# Antibody substitutions at the helical face of a Sphingomonas endonuclease domain-containing protein

The target, an endonuclease domain-containing protein from an unclassified Sphingomonas, or possibly one domain of it, had the sequence: MWAALRLSAPSLKFRRQVPFGTYHADFCSHAAKLIVEVDGDDHAMRVTTDAIRTRFLENEGYRVIRFTNSDVMDNIHGVVTMIAAEALTQKGRP

The starting design was an antibody Fv: VH: EVQLVESGGGLVQPGGSLRLSCAASGFTSSSYWIHWVRQAPGKGLEWVAVILMRTGRAAYADSVKGRFTISADTSKNTAYLQMNSLRAEDTAVYYCARFRRGLDWGFAYWGQGTLVTVSS VL: DIQMTQSPSSLSASVGDRVTITCRASQDIRSYLAWYQQKPGKAPKLLIYSASSLASGVPSRFSGSGSGTDFTLTISSLQPEDFATYYCQQLYRAFTTFGQGTKVEIK

A model of the two together, with the target as the first chain:
Amino acid sequence: MWAALRLSAPSLKFRRQVPFGTYHADFCSHAAKLIVEVDGDDHAMRVTTDAIRTRFLENEGYRVIRFTNSDVMDNIHGVVTMIAAEALTQKGRP
Amino acid sequence: EVQLVESGGGLVQPGGSLRLSCAASGFTSSSYWIHWVRQAPGKGLEWVAVILMRTGRAAYADSVKGRFTISADTSKNTAYLQMNSLRAEDTAVYYCARFRRGLDWGFAYWGQGTLVTVSS
Amino acid sequence: DIQMTQSPSSLSASVGDRVTITCRASQDIRSYLAWYQQKPGKAPKLLIYSASSLASGVPSRFSGSGSGTDFTLTISSLQPEDFATYYCQQLYRAFTTFGQGTKVEIK
Repeated sequence: MWAALRLSAPSLKFRRQVPFGTYHADFCSHAAKLIVEVDGDDHAMRVTTDAIRTRFLENEGYRVIRFTNSDVMDNIHGVVTMIAAEALTQKGRP
Repeated sequence: EVQLVESGGGLVQPGGSLRLSCAASGFTSSSYWIHWVRQAPGKGLEWVAVILMRTGRAAYADSVKGRFTISADTSKNTAYLQMNSLRAEDTAVYYCARFRRGLDWGFAYWGQGTLVTVSS
Repeated sequence: DIQMTQSPSSLSASVGDRVTITCRASQDIRSYLAWYQQKPGKAPKLLIYSASSLASGVPSRFSGSGSGTDFTLTISSLQPEDFATYYCQQLYRAFTTFGQGTKVEIK
């Protein structure tokens, strides 16, 4: 993920492990106000925590996109294309 | 065996609408990425859109943004390309295509295509 | 967007010839380049990924080379089934793009 973001979307200036209060975002573009999270395939116990975390980050004005490890392994270029597309549609979205 | 089958092509007037389908079979549960690529008669290939079927999230080429919408029915393992406000330049064979699992960067699987003709 | 330019647009060749097709990217794409073969009325077929890796089931007479901006597809000894149009594709930046194609015809 990190290497692909650096190579395929360098203008977004993604950072890793960015603190937001008591949370850390996996990947964050401050310029696009976009957070990308890569979740494990076993989501059952994390669903409530992820929803709370997502609402917190959205209240800070960031959009959150989530992918599983399988999504990344199956088409990393598709992942980067969707991240880039989301950044282009960001026009003050809360 | 991995298969992609497009359907729904035909003749439509400018400003009209058409919905294409891409039925996928033989895939394992780990990948739900479908791309659409089109080819105007006698011309080259143009990437159109991608969907992650698991979430319904999509991305589009600038040439079709705002006119085309891609969606999915995961129970049928099928992606749909809804084409609105069609123009003569949208006349093409529409393929659905997909990467092979892993980090092999390329469209390893293609359907046979469906022809869309936009003409008065 | 990254523009992909192929040369030549078409060529005529005989069975047994060595054929070379080039692809130039408008900016550095490292080795994130694919090559496809397309016969009339058929879908494209992946030949090469990552600039030089041969896709499954592709004959060894096909080879790819290059990195950065300049890439080459070579057919070492052209066969009757190789008369087709060939496309390159960059997969380095978001929003993949294709070259305009190179048609290989019978001389």

The site was mostly helical, comprising target residues between S70 and L88, a patch around L7, and a strand from I65 to T68. Numbering is sequential along each chain. Binder residues are marked heavy or light, and unmarked residues belong to the target. All structures and binding effects were computed, not measured, and may be mistaken. Each mutant was made from the best design so far and compared with it, and only improvements were carried forward.

## The central helix and its flanks

The first mutant was heavy A58Q + light T96Q. Heavy A58 had grazed M82, and light T96 had rested against H77. The mutant's predicted affinity was maintained, leaving the starting design in place. Each glutamine kept its predecessor's contact, suggesting room for a longer polar side chain at both positions.

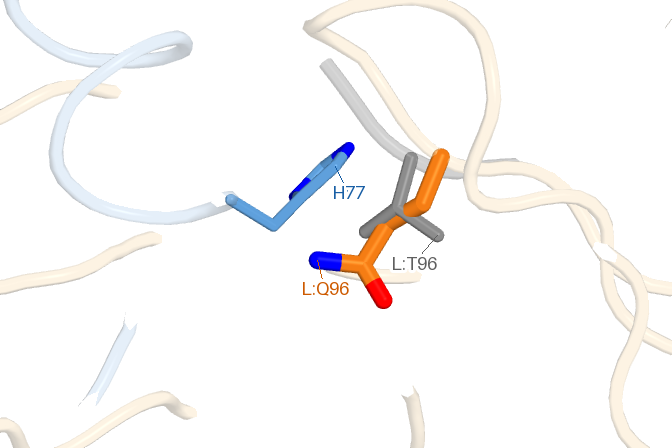
Light T96Q beside H77, with the old side chain gray, the new one orange and target residues blue. Dashes in these pictures mark polar contacts in a single prediction; the text follows the consensus of the predictions, so the two can differ.

In heavy W33H + light L91Q, the tryptophan had lain across F67, D71, D74, N75, G78, V79 and M82, hydrogen bonding to the D71 backbone, while the leucine had touched H77. Introducing the pair was predicted to lower binding sharply. No reliable complex emerged. A polar amide may be a poor replacement for leucine beside H77, but the two effects could not be separated.

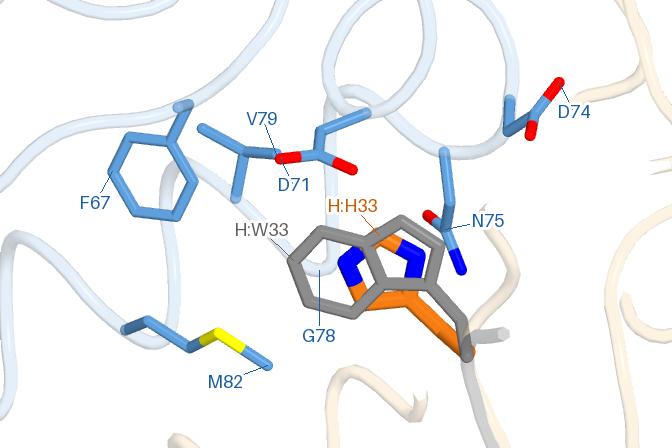
Heavy W33H with F67, D71, D74, N75, G78, V79 and M82.

Heavy W33F + light Y32A changed the same tryptophan and a tyrosine that had touched L7. According to the prediction, this mutant bound about as well as the best design so far. Heavy F33 lost F67 but covered the same helical surface, and light A32 lost L7. A smaller aromatic ring apparently sufficed, perhaps helped by a new salt bridge between heavy R98 and D74.

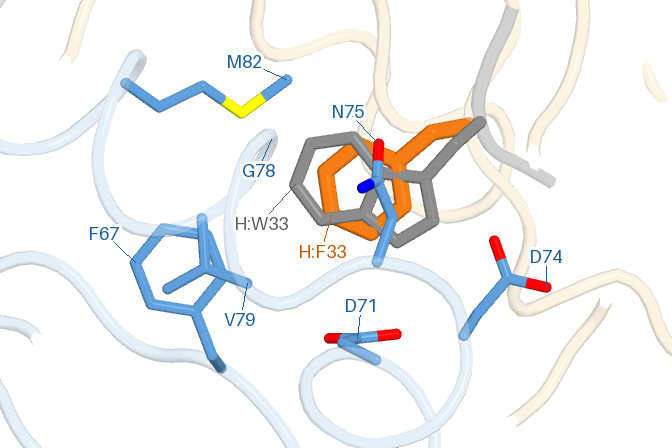
Heavy W33F with F67, D71, D74, N75, G78, V79 and M82.

Heavy W33V + heavy R57P + light R30Y again replaced the central tryptophan. Heavy R57 had lain along I65 and M82 and paired with E86, and light R30 had touched L7. Predicted affinity decreased greatly, and the binder could not be placed with confidence. Valine offers no flat ring, and proline removes the charge while constraining the backbone, so either heavy-chain substitution could have been responsible.

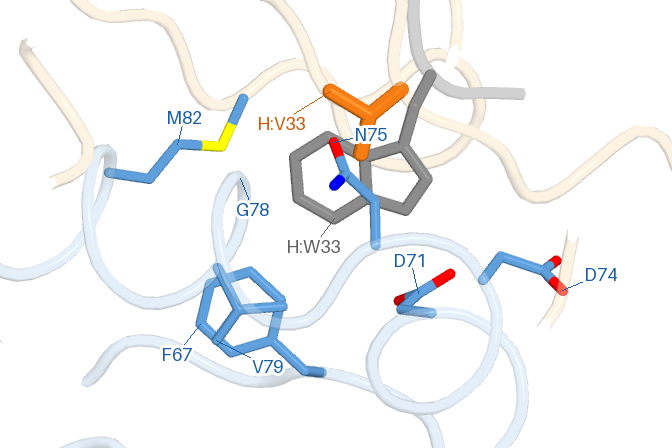
Heavy W33V, overlaid on the earlier design's pose, with F67, D71, D74, N75, G78, V79 and M82.

## The charged rim and the loops around it

Heavy R54F + light F95S altered an arginine salt-bridged to D71 and a phenylalanine lying against T81, A84, A85 and L88. Introducing both was expected to weaken binding severely. The model found no dependable arrangement. Serine would leave that largely nonpolar patch uncovered, a plausible cause, although the heavy-chain substitution may have contributed.

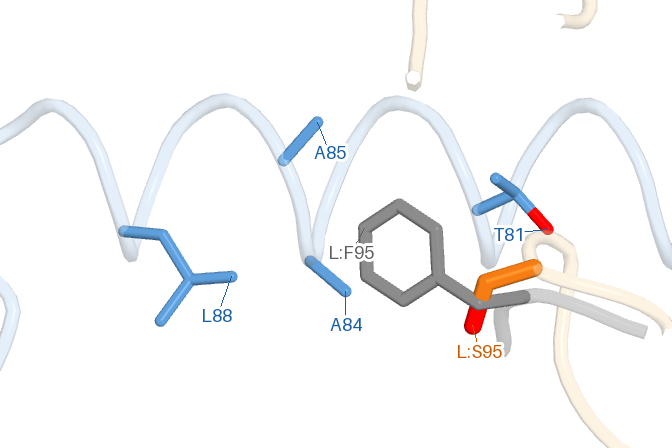
Light F95S, overlaid on the earlier design's pose, with T81, A84, A85 and L88.

Next came heavy S30G + heavy R57K + light L91V, whose original residues had respectively brushed S70, paired with E86 and touched H77. The prediction put this mutant level with the best design so far. Heavy K57 retained I65, M82 and the salt bridge, though it approached the like-charged R63. Heavy G30 made no steady contact, and light V91 only just reached H77. Lysine seemed an adequate stand-in, being likewise long and positive.

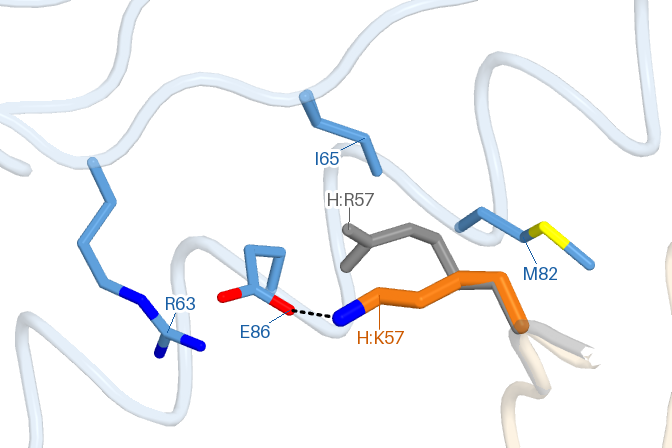
Heavy R57K with R63, I65, M82 and E86.

In heavy R100G + heavy G102R + light F95I, the arginine had skimmed D74, the glycine had hydrogen bonded to M73 backbone to backbone, and the phenylalanine had covered the patch around A85. Computed affinity fell steeply, with no trustworthy complex. Arginine may be too bulky where the loop meets M73, and branched isoleucine may fit less well than a ring, but neither was tested alone.

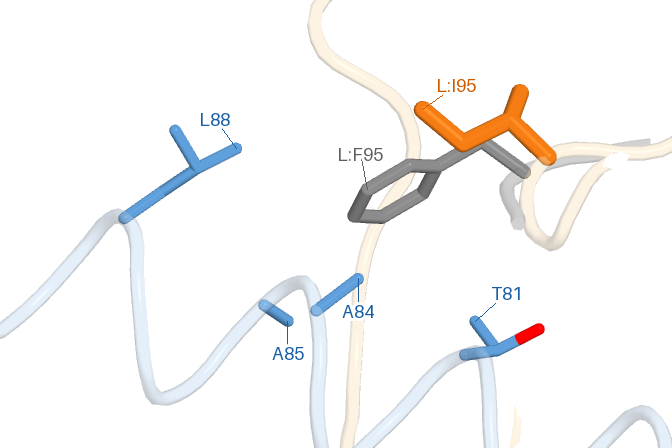
Light F95I with T81, A84, A85 and L88.

## The surface around M82 and the heavy-chain periphery

Heavy L52V + light Y32I changed a leucine touching F67, D71 and M82, and the tyrosine beside L7. Introducing them lowered predicted binding. Heavy V52 reached only M82, and light I32 made no steady contact. Since losing the tyrosine had been tolerated earlier, the shortened heavy-chain residue was the likelier cause.

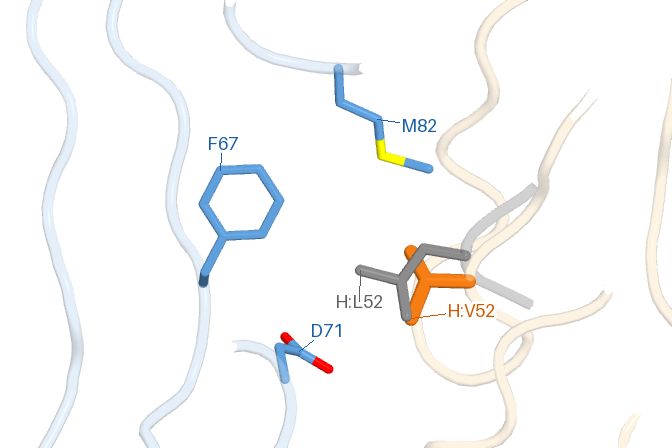
Heavy L52V with F67, D71 and M82.

Heavy V50I + light Y32I paired the same light-chain substitution with a change to a valine that had grazed T81 and M82. This mutant was predicted to bind much like the best design so far. Heavy I50 settled against G78, while light I32 again missed L7. Its tolerance here further implicated heavy L52V in the preceding loss.

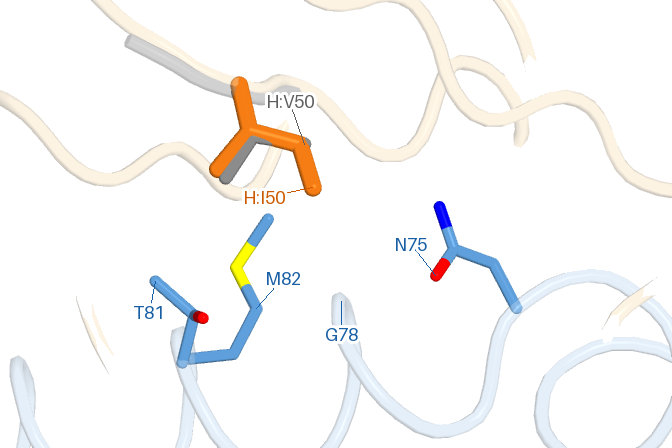
Heavy V50I with N75, G78, T81 and M82.

Heavy S30K + heavy L103M involved a serine marginally touching S70 and a leucine without steady target contact. Modelled affinity was essentially unchanged. Neither new side chain engaged the target, so the added positive charge apparently found no partner.

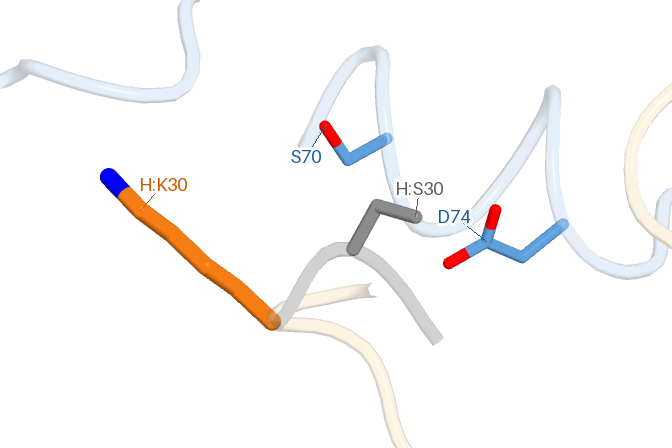
Heavy S30K with S70 and D74.

## The CDR3 loops and their neighbours

Light L91M + light Y92H + light F95Y changed residues that had touched H77, L7 and the patch around A85, respectively. Introducing them left predicted binding intact. Light M91 stayed against H77, and light H92 kept L7 and a backbone hydrogen bond to S8. Light Y95 lost A84 and L88 but retained T81 and A85, hydrogen bonding to the A85 backbone. Set against the serine and isoleucine mutants, this suggested a preference for an aromatic ring.

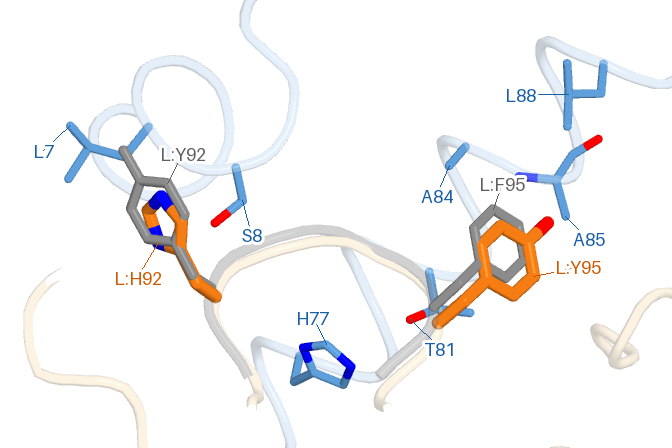
Light F95Y and light Y92H with L7, S8, H77, T81, A84, A85 and L88.

Heavy R54S + heavy G102S + light R30T replaced the arginine paired with D71, the glycine bonded to M73 and the arginine beside L7. According to the prediction, binding was comparable to that of the best design so far. Heavy S102 hydrogen bonded to the backbone of V72, M73, N75 and I76. Light T30 lost L7, and the salt bridges from heavy R54 to D71 and heavy R101 to D74 disappeared. The small serine's new bonds may have offset these losses.

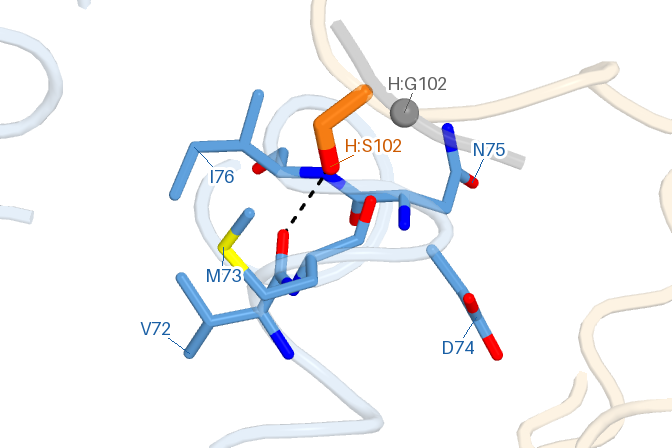
Heavy G102S with V72, M73, D74, N75 and I76.

In light R93M + light A94Q, the arginine had touched S8 and P10 and hydrogen bonded to the L7 backbone, while the alanine had sat against V80 and T81. Predicted affinity decreased. Light M93 lost P10 and the bond to L7, and light Q94 lay against A84, which light F95 no longer reached. Either the missing guanidinium group or crowding by glutamine could explain the decline.

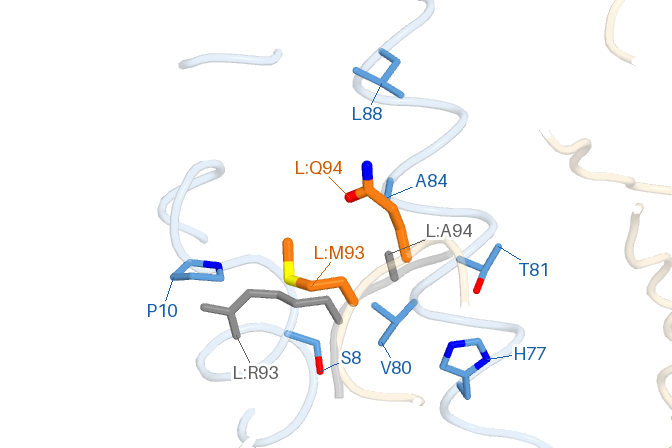
Light R93M and light A94Q with S8, P10, H77, V80, T81, A84 and L88.

Heavy S31T + light Y92H altered a serine touching D74 and a tyrosine that had met L7 and bonded through its backbone to S8. Introducing them made little difference to computed binding. Heavy T31 lost its contact. Light H92 kept both partners and hydrogen bonded to the L7 backbone, while light Y32 and light R93 lost their links to L7. These exchanges may have cancelled out.

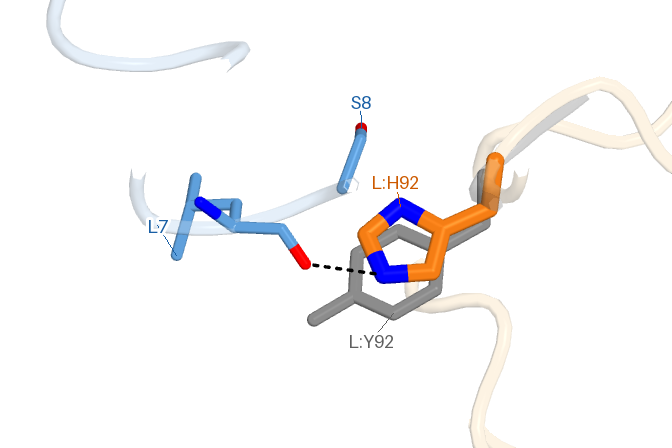
Light Y92H with L7 and S8.

Heavy W33H + heavy D104Y + light Y92A changed the central tryptophan, an aspartate without steady contact and the tyrosine beside L7 and S8. This mutant was predicted to bind better than the best design so far, and all three substitutions were carried forward. Heavy H33 lost F67 and V79 but hydrogen bonded to D74, and heavy R57 now reached F67. Light A92 kept L7 and S8, whereas heavy Y104 made no steady contact. Histidine may suit this partly polar surface, although no substitution could be credited alone. Its acceptance pointed to light L91Q as the likelier problem in the second mutant.

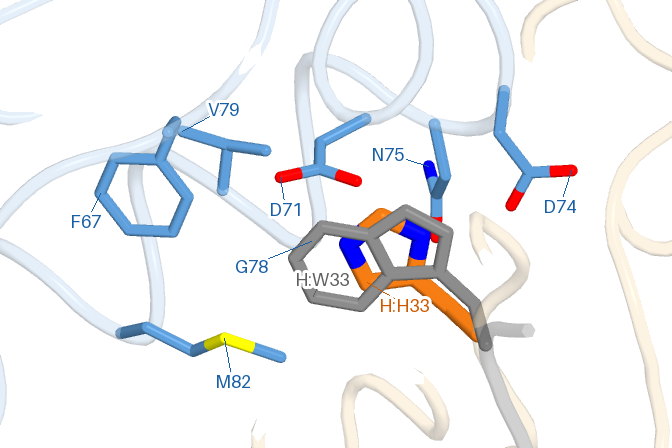
Heavy W33H with F67, D71, D74, N75, G78, V79 and M82.

On this background, heavy R57F + heavy F99N + light R30Y replaced the arginine spanning I65, F67, M82 and E86, a phenylalanine against N75 and H77, and the arginine beside L7. Predicted affinity dropped markedly, and no convincing complex was obtained. Phenylalanine cannot form the E86 salt bridge, and asparagine offers H77 no ring, so either loss may have mattered.

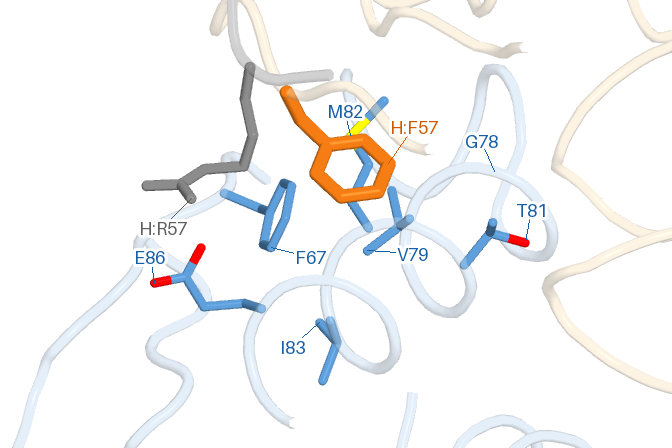
Heavy R57F, overlaid on the earlier design's pose, with F67, G78, V79, T81, M82, I83 and E86.

Heavy L103G + light R30Y changed a leucine without steady contact and the same light-chain arginine. Introducing them raised predicted binding, and both were kept. Light Y30 lay against L7, heavy G103 brushed I76, and heavy Y104 now met I76 and H77. Glycine may have freed the loop to bring that tyrosine in, though the pair was not separated. The result also argued against light R30Y having caused the earlier losses.

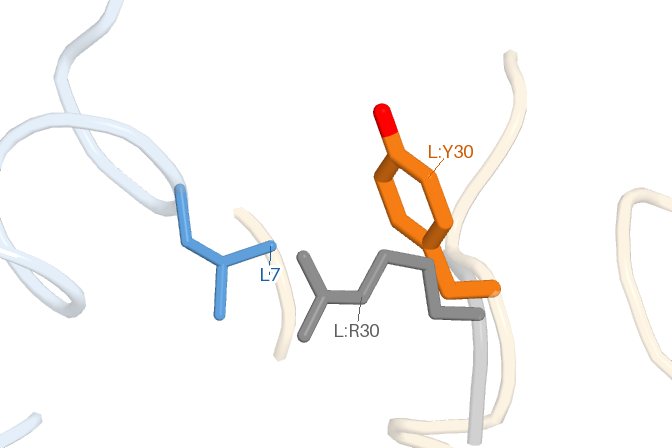
Light R30Y with L7.

## What the target favored

The best design overall carried heavy W33H + heavy L103G + heavy D104Y + light R30Y + light Y92A. It was predicted to bind better than the starting design, with moderate confidence in the interface.

Its sequence was: VH: EVQLVESGGGLVQPGGSLRLSCAASGFTSSSYHIHWVRQAPGKGLEWVAVILMRTGRAAYADSVKGRFTISADTSKNTAYLQMNSLRAEDTAVYYCARFRRGGYWGFAYWGQGTLVTVSS VL: DIQMTQSPSSLSASVGDRVTITCRASQDIYSYLAWYQQKPGKAPKLLIYSASSLASGVPSRFSGSGSGTDFTLTISSLQPEDFATYYCQQLARAFTTFGQGTKVEIK

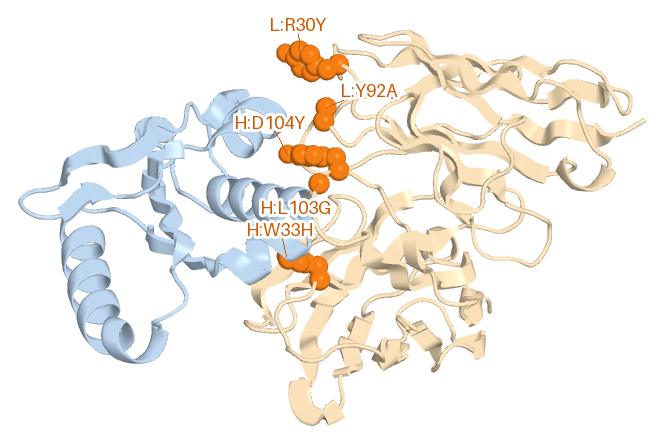
The final complex, with the target pale blue, the binder pale orange and side chains differing from the start as orange spheres.

The predictions favored a ring at heavy 33 over the helix from D71 to M82, with histidine in the best design. Beside it they favored leucine at heavy 52, reaching F67, and a long, positive side chain at heavy 57 for E86. Around H77, the preferred arrangement combined heavy F99, a nonpolar residue at light 91, and small residues at heavy 102 and 103 followed by tyrosine at 104. The light chain did best with an aromatic residue at 95 against T81 and A85, arginine at 93, alanine at 94 and tyrosine at 30 against L7. Light 32 and 92 and heavy 30 were permissive.

Substitutions to avoid, all inferred from combined mutants, were those that shortened heavy 52, removed the charge at heavy 57, enlarged heavy 102 to arginine, put glutamine at light 91, replaced light R93 and light A94 together, or removed the ring at heavy 33, heavy 99 or light 95.